The target is a MerR family transcriptional regulator from Mycobacteriaceae.

Target sequence: MTTALTIGEVARRTDVAPTTLRYYEKIGLLAAPSRAGGQRRYDDGVLTRLEVIGLCKAAGFTLDEIGVLLDDDAPGRPESRALAQAKLAEIDLQMATLARAREIIEWAMACE

Starting antibody Fv, numbered sequentially along each chain: VH: QVQLQQSGAELMKPGASVKISCKATGYTFKNNYAEWVKQRPGHGLEWIGEIEIGFGDTNYNEKFKGKATFTADTSSNTAYMQLSSLTSEDSAVYYCARLARPGGIPGYYWGQGTSVTVSS VL: DIKMTQSPSSMYASLGERVTITCKASQDFDSSRSWFQQKPGKSPKTLIYRLSNLADGVPSRFSGSGSGQDYSLTISSLEYEDMGIYYCLQISADYETFGSGTKLEIK

Computed backbone of the complex, before any changes:
Amino acid sequence: MTTALTIGEVARRTDVAPTTLRYYEKIGLLAAPSRAGGQRRYDDGVLTRLEVIGLCKAAGFTLDEIGVLLDDDAPGRPESRALAQAKLAEIDLQMATLARAREIIEWAMACE
Amino acid sequence: QVQLQQSGAELMKPGASVKISCKATGYTFKNNYAEWVKQRPGHGLEWIGEIEIGFGDTNYNEKFKGKATFTADTSSNTAYMQLSSLTSEDSAVYYCARLARPGGIPGYYWGQGTSVTVSS
Amino acid sequence: DIKMTQSPSSMYASLGERVTITCKASQDFDSSRSWFQQKPGKSPKTLIYRLSNLADGVPSRFSGSGSGQDYSLTISSLEYEDMGIYYCLQISADYETFGSGTKLEIK
């Protein structure tokens, strides 16, 4: 069931400021909304797309990279896979660093 | 096909005002941005600001606040920039541009430019 | 206030050579990055949008890349028609900043 949401309703549900929503439209991360009575109207799909954008940002992707991730429709999604693989390598390095830090702390606690 | 047709060259006196038009065809004029850019010889491209068509919201480079004013007429698919209190520093080529393409692919589509010459 | 440092300001290169032009933003935040080509007496033409997407009708020898504050435009094999001035652009929510330009000339 598709509903027609206002920009304020979308902002409230997603905790994304209205200015940020308009910016995402300007740069093509969101599709242009329809208009009713001079106001922007969004369908429920915008909520899912914003959730995905938010998750990608939390993973450390830039908006340009998020654009690639969302728009890569080629078979096998080679550009998206390359970006994801590079990000996973960065995350693995950070996890290894944190794991080593944890080991040092555990050693220090056990040492006396 | 996206086209932006700007008004013709202007020869102006200091202290006057000029209004440059930018007529759009080949895309949905509403819910798009019209961008305005200044180019003087030797100074490259300088962003003046933008207007969100249909909603009327504007953003100005702080340098051009009070100098430039943007309007749009959705019935004629035309964006306007007015430059006030002209000086020789305002002599330049002025471009309008659309930030996004029809179908949601972003990018600048440029007008042909309007030369403004302010006599000293 | 975002500054864009574009380098080099001018360069000479030979036909068939690989050319790289760089831009560095003063801050790494939510931005969209583009590249433009301007030939003498003409309006600018979009080459690249959102960092790495090739605009319609632009030859595949052009590519964009970057990470963080640094991004670049590369021409894999320079052709005579590629002479002109190149500009980068950073698009933010309420402000946009052009690089100073790079004049590309062929020996």

All structures and outcomes here were computed rather than measured, with each effect judged by comparing predicted interfaces.

The first trial swapped heavy-chain Ala100Pro in CDR-H3 and came out behind the starting design in the prediction. The alanine had only grazed target Lys26, and with proline no reliable pose emerged. Proline's rigid backbone may have distorted the loop.

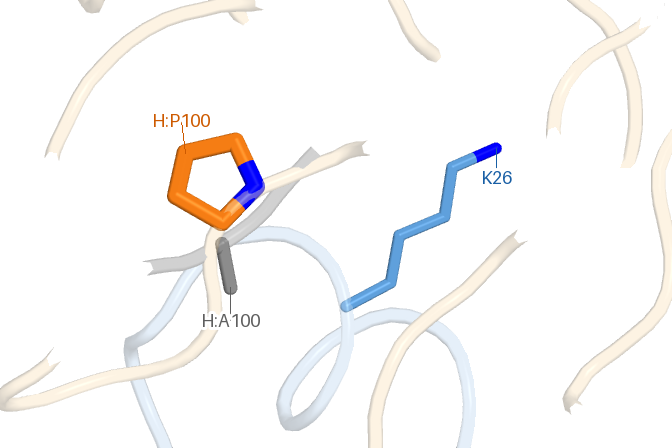
Heavy-chain Ala100Pro near target Lys26, with the old side chain in gray, the new one in orange and target residues in blue. Each close-up shows one of several predicted models, with close polar atoms joined by dashes; a bond that most other predictions lack is treated as absent in the text.

Light-chain Glu96Tyr, in CDR-L3, scored level with the start and was not kept. A salt bridge to target Lys26 gave way to a faint touch, and light-chain Asp30 lost its backbone hydrogen bond to target Tyr23. The bridge seemed dispensable, perhaps because heavy-chain Glu50 also paired with that lysine.

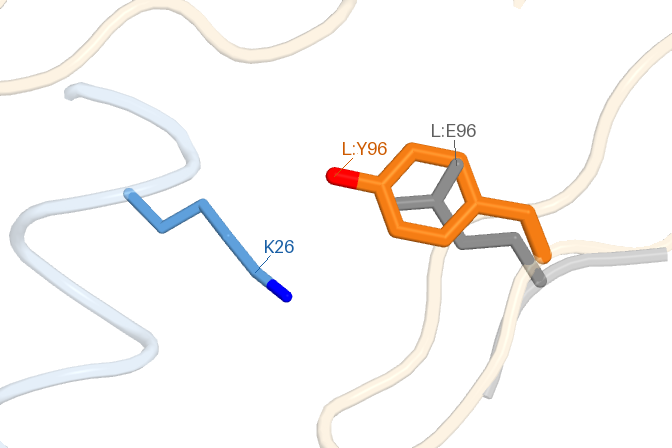
Light-chain Glu96Tyr beside target Lys26.

With heavy-chain Gly104Glu and light-chain Arg33Lys together, predicted affinity was lower. The glycine had brushed target Gly28 in a loop, while the arginine had formed a salt bridge with target Asp64 on a helix. The variant had no dependable pose, and either swap could have been responsible.

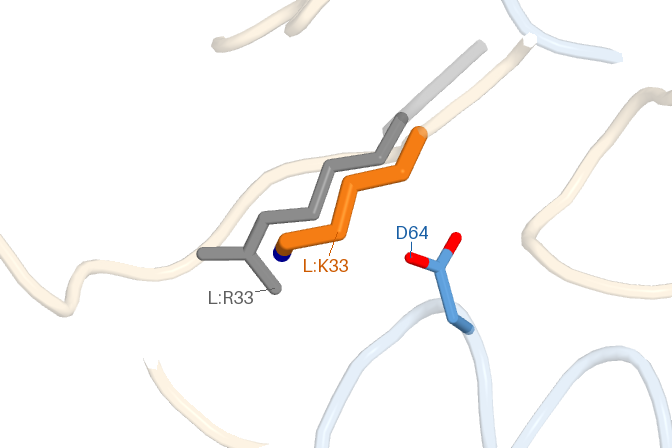
Light-chain Arg33Lys with target Asp64.

The next trial combined heavy-chain Glu52Asn, heavy-chain Pro106Asn and light-chain Ser92Tyr, and it came out ahead in the prediction. Heavy-chain Glu52, in CDR-H2, had bridged to target Arg40 but sat close to the like charge of target Glu25. The neutral asparagine hydrogen-bonded to Glu25 instead, plausibly relieving repulsion. Light-chain Tyr92 made a backbone hydrogen bond to target Lys26, which the serine had only skimmed, while heavy-chain position 106 had no lasting contact before or after. The pose also shifted, so no single swap could be credited. All three were carried forward.

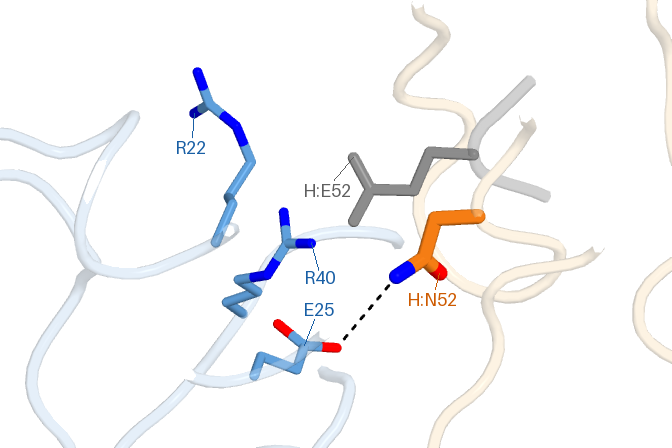
Heavy-chain Glu52Asn among target Arg22, Glu25 and Arg40.

Adding heavy-chain Tyr33Arg and light-chain Ala93Met gave a design that scored above the best design so far, and both were kept. The CDR-H1 tyrosine had rested against target Glu25 and Lys26 and hydrogen-bonded to Arg40. The arginine still lay against Lys26 but brought a like charge near Arg40. In CDR-L3, methionine retained alanine's contacts with target Tyr23 and Lys26 and also reached Thr19. Meanwhile heavy-chain Ala100 settled against target Lys26, and heavy-chain Arg101 gained a backbone hydrogen bond with target Gly28 and a salt bridge with Asp71. These gains may have outweighed the repulsion and some contacts lost elsewhere.

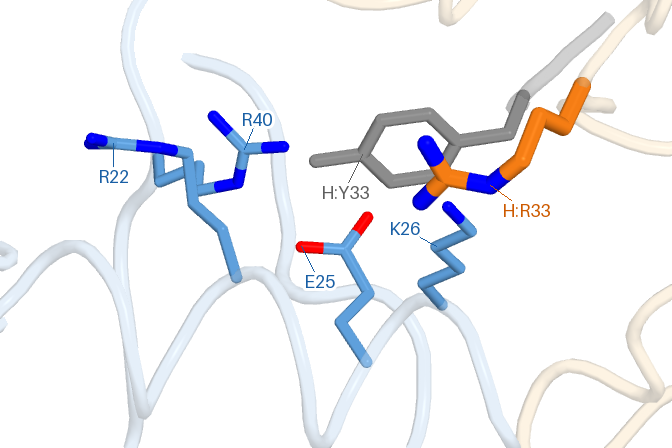
Heavy-chain Tyr33Arg with target Arg22, Glu25, Lys26 and Arg40.

Heavy-chain Phe55Arg and Asp57Ser, both in CDR-H2, fell far behind in the prediction. The phenylalanine had lain across target Pro33 and the strand residues Arg35, Gln39 and Arg40, whereas the arginine sat near the positive charges of target Arg22 and Arg40. Serine gave up the aspartate's salt bridge to Arg40, and heavy-chain Asn52 lost its bond to target Glu25. Together, the swaps probably made the loop too positive for this arginine-rich patch while removing its packing.

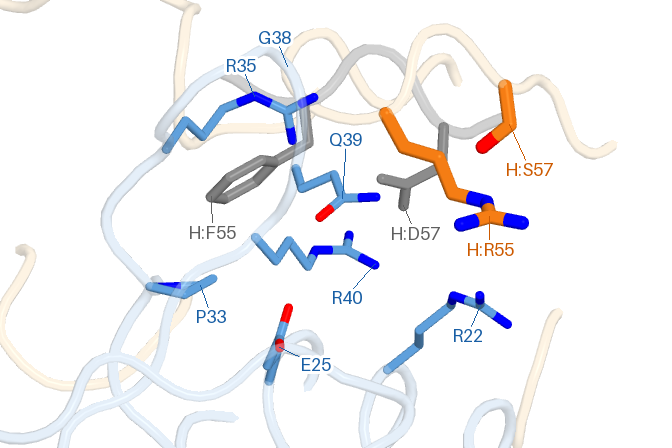
Heavy-chain Phe55Arg and Asp57Ser facing target Arg22, Pro33, Arg35, Gln39 and Arg40.

Predicted affinity was also much lower for heavy-chain Phe55His alone. Histidine hydrogen-bonded to target Arg35 and lay against Arg35 and Arg40, but no longer covered Pro33 or Gln39. Light-chain contacts with target Asp64 thinned as well. Both replacements suggested that this site favored a broad, nonpolar ring.

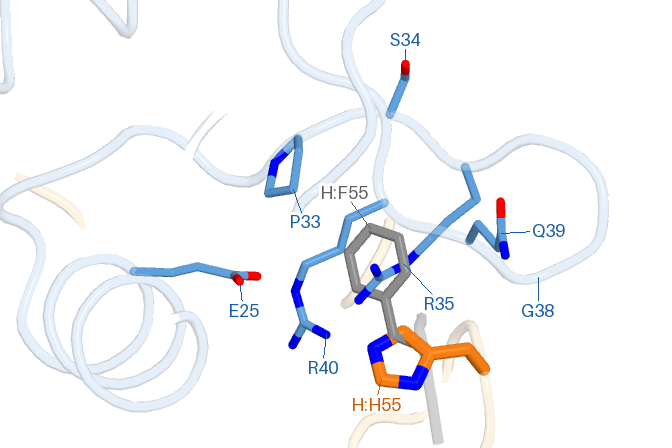
Heavy-chain Phe55His near target Pro33, Arg35, Gln39 and Arg40.

Next door, heavy-chain Gly54Ser scored about the same as the best design so far. Serine made a backbone hydrogen bond to target Arg35, which glycine had only lightly touched, while light-chain Arg33 lost its backbone bond to target Asp64. The swap was not kept.

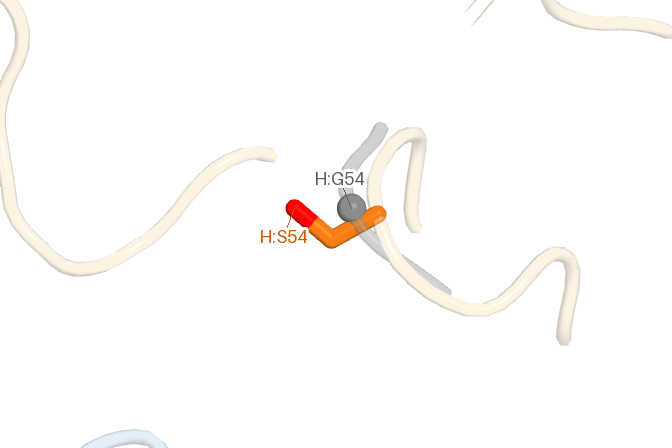
Heavy-chain Gly54Ser, with no target residue close enough to be drawn.

Heavy-chain Gly54Glu likewise left predicted affinity essentially unchanged and was dropped. It traded the same backbone bonds and also leaned against target Arg35, without forming a salt bridge. The position appeared tolerant, perhaps because its hydrogen bond came from the backbone.

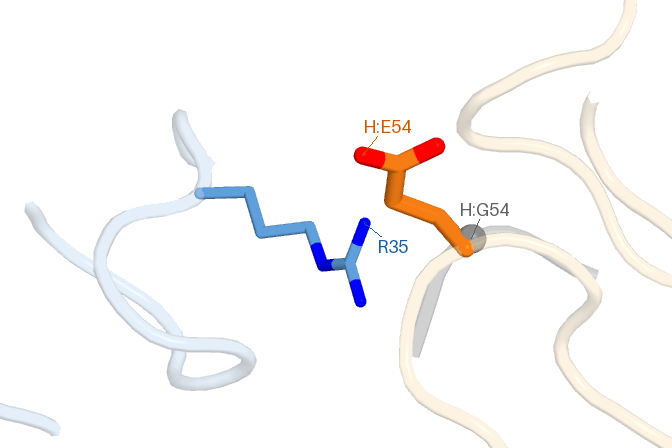
Heavy-chain Gly54Glu beside target Arg35.

Heavy-chain Pro102Lys, in CDR-H3, came out behind in the prediction. Proline had skimmed target Glu25, Lys26 and Gly28, whereas lysine found no stable partner. Heavy-chain Ala100 came away from target Lys26, and heavy-chain Arg101 lost its bond to Gly28. The proline may have mattered mainly for holding the loop's shape.

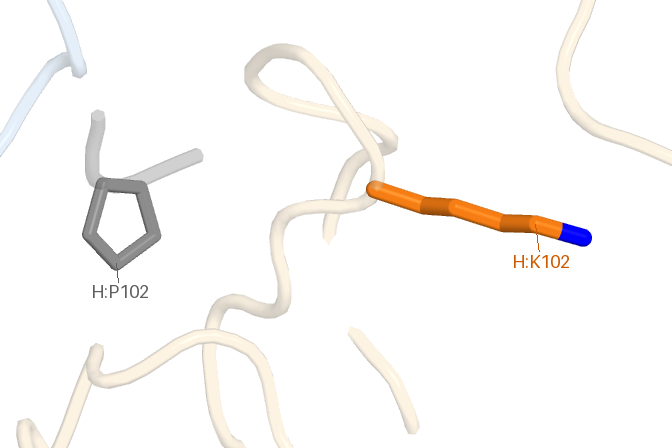
Heavy-chain Pro102Lys, with the old binder overlaid on the new pose and no target residue near enough to be drawn.

Light-chain Leu51Met, Ile91Tyr and Glu96Asp together scored far below the best design so far. Their own contacts changed little: methionine still met target Asp64, tyrosine kept the backbone bond to Tyr23 and the packing against Lys26, and aspartate kept the Lys26 salt bridge but lost the glutamate's packing. Elsewhere, new hydrogen bonds appeared, while CDR-H3 again lost contacts with target Lys26 and Gly28. The contacts did not explain so large a drop.

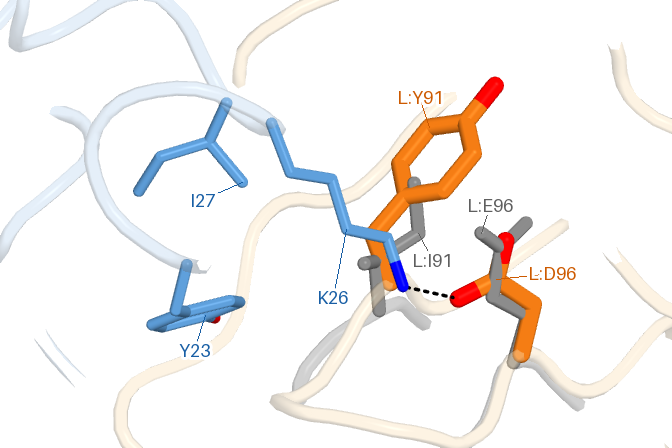
Light-chain Ile91Tyr and Glu96Asp around target Tyr23, Lys26 and Ile27.

Pairing heavy-chain Asp57Pro with light-chain Arg33Gln made predicted affinity much lower. The original residues had formed salt bridges with target Arg40 and Asp64, respectively, and the variant could not be placed with confidence. Losing charge pairing on both sides of the site was a plausible cause, as was backbone strain from proline.

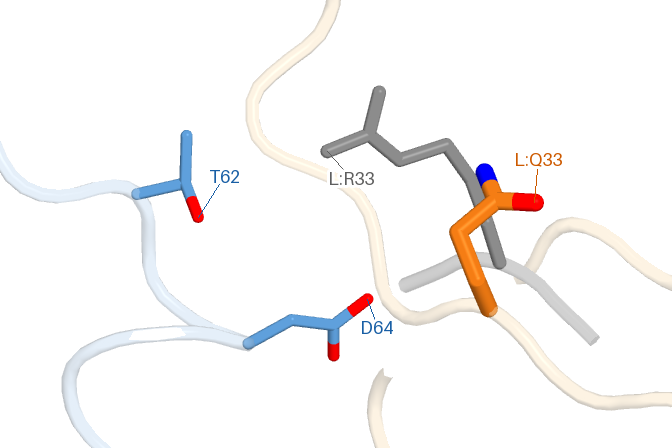
Light-chain Arg33Gln near target Thr62 and Asp64.

Light-chain Ser31Leu and Ser32Tyr, in CDR-L1, finished even with the best design so far in the prediction and were not kept. Leucine stayed at the fringe, as serine had. Tyrosine preserved the packing against target Ile27 and added a backbone hydrogen bond to Tyr23. Light-chain Asp30 regained a salt bridge with target Lys57, but CDR-H3 lost contacts with target Lys26, Gly28 and Asp71, so gains and losses may have cancelled.

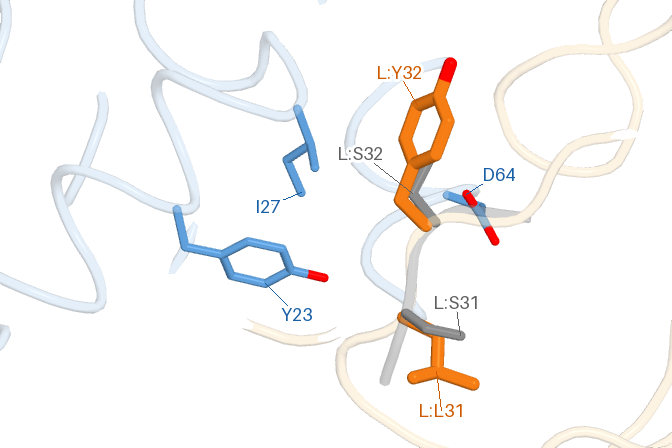
Light-chain Ser31Leu and Ser32Tyr with target Tyr23, Ile27 and Asp64.

Heavy-chain Gly103Ala, in CDR-H3, scored neither above nor below the best design so far and was set aside. Alanine nestled against target Gly28 and Ala31, where glycine had made only glancing contact with Gly28 and Leu30. Light-chain Arg50 lost its hydrogen bond to the backbone of target Gly28, possibly offsetting the extra packing.

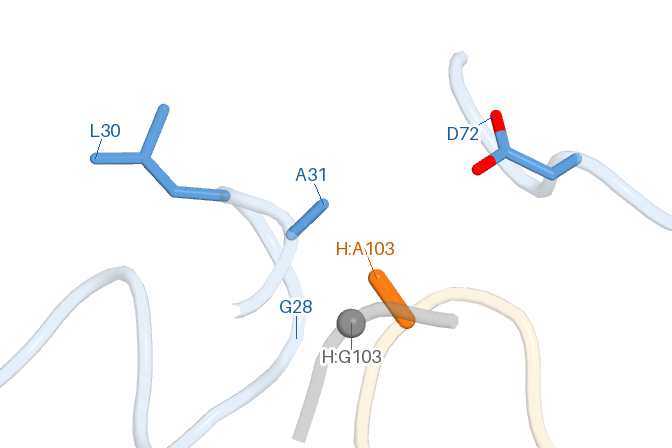
Heavy-chain Gly103Ala beside target Gly28, Leu30 and Ala31.

With light-chain Asn53Arg, in CDR-L2, predicted affinity was higher, and the swap was kept. Asparagine had scarcely reached the target's helical residues Val68 and Glu79. Arginine lay against both and formed a salt bridge with Glu79, although light-chain Arg33 lost its backbone bond to target Asp64. A long, positive side chain apparently suited this acidic surface.

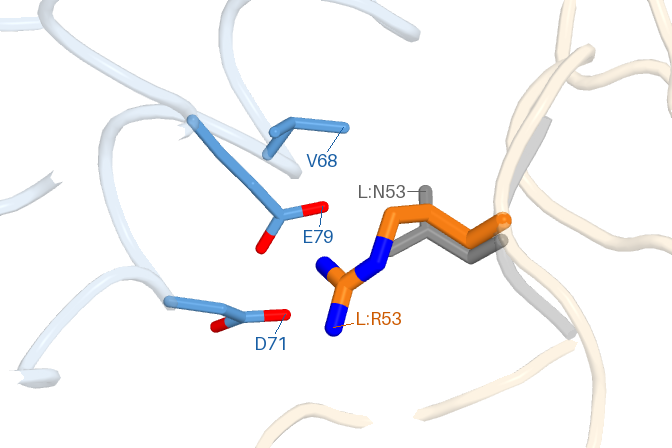
Light-chain Asn53Arg with target Val68, Asp71 and Glu79.

That design was the best overall and scored far above the start, with moderate confidence in its predicted interface. It carried heavy-chain Tyr33Arg, Glu52Asn and Pro106Asn, and light-chain Asn53Arg, Ser92Tyr and Ala93Met.

Final sequence: VH: QVQLQQSGAELMKPGASVKISCKATGYTFKNNRAEWVKQRPGHGLEWIGEINIGFGDTNYNEKFKGKATFTADTSSNTAYMQLSSLTSEDSAVYYCARLARPGGINGYYWGQGTSVTVSS VL: DIKMTQSPSSMYASLGERVTITCKASQDFDSSRSWFQQKPGKSPKTLIYRLSRLADGVPSRFSGSGSGQDYSLTISSLEYEDMGIYYCLQIYMDYETFGSGTKLEIK

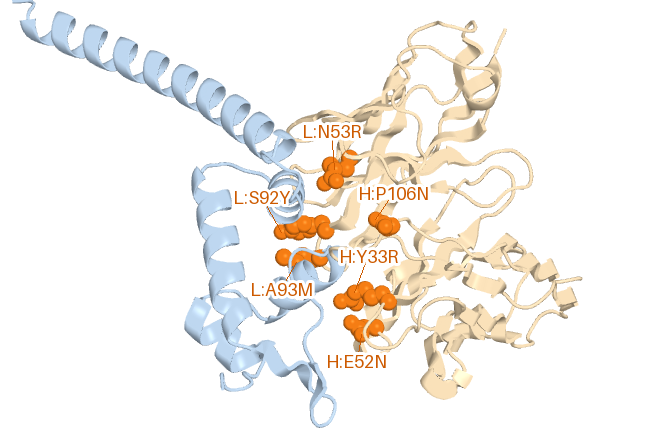
The final complex, with the target in pale blue, the binder in pale orange and side chains that differ from the start as orange spheres.

Overall, the predictions favored a binder that surrounded target Tyr23 and Lys26 and matched the charged patches on either side. Light-chain Tyr92 and Met93 supplied bulk against Tyr23, while heavy-chain Glu50 and light-chain Glu96 supplied acids for Lys26, though the latter could be replaced. Toward target Arg35 and Arg40, the preferred arrangement was phenylalanine at heavy-chain 55 and aspartate at 57, with neutral Asn52 beside target Glu25. Toward target Asp64, Asp71 and Glu79, it was arginine at light-chain 33, 50 and 53. Of the retained swaps, only Asn53Arg was shown to help by itself.

The predictions argued against polar or positive replacements for heavy-chain Phe55, and against adding proline at heavy-chain 100 or replacing it with lysine at 102. Designs that changed heavy-chain Asp57 or light-chain Arg33 always fell behind, though those swaps never came alone. Extra bulk at heavy-chain 54 and 103 or light-chain 31 and 32 was tolerated but brought no predicted gain.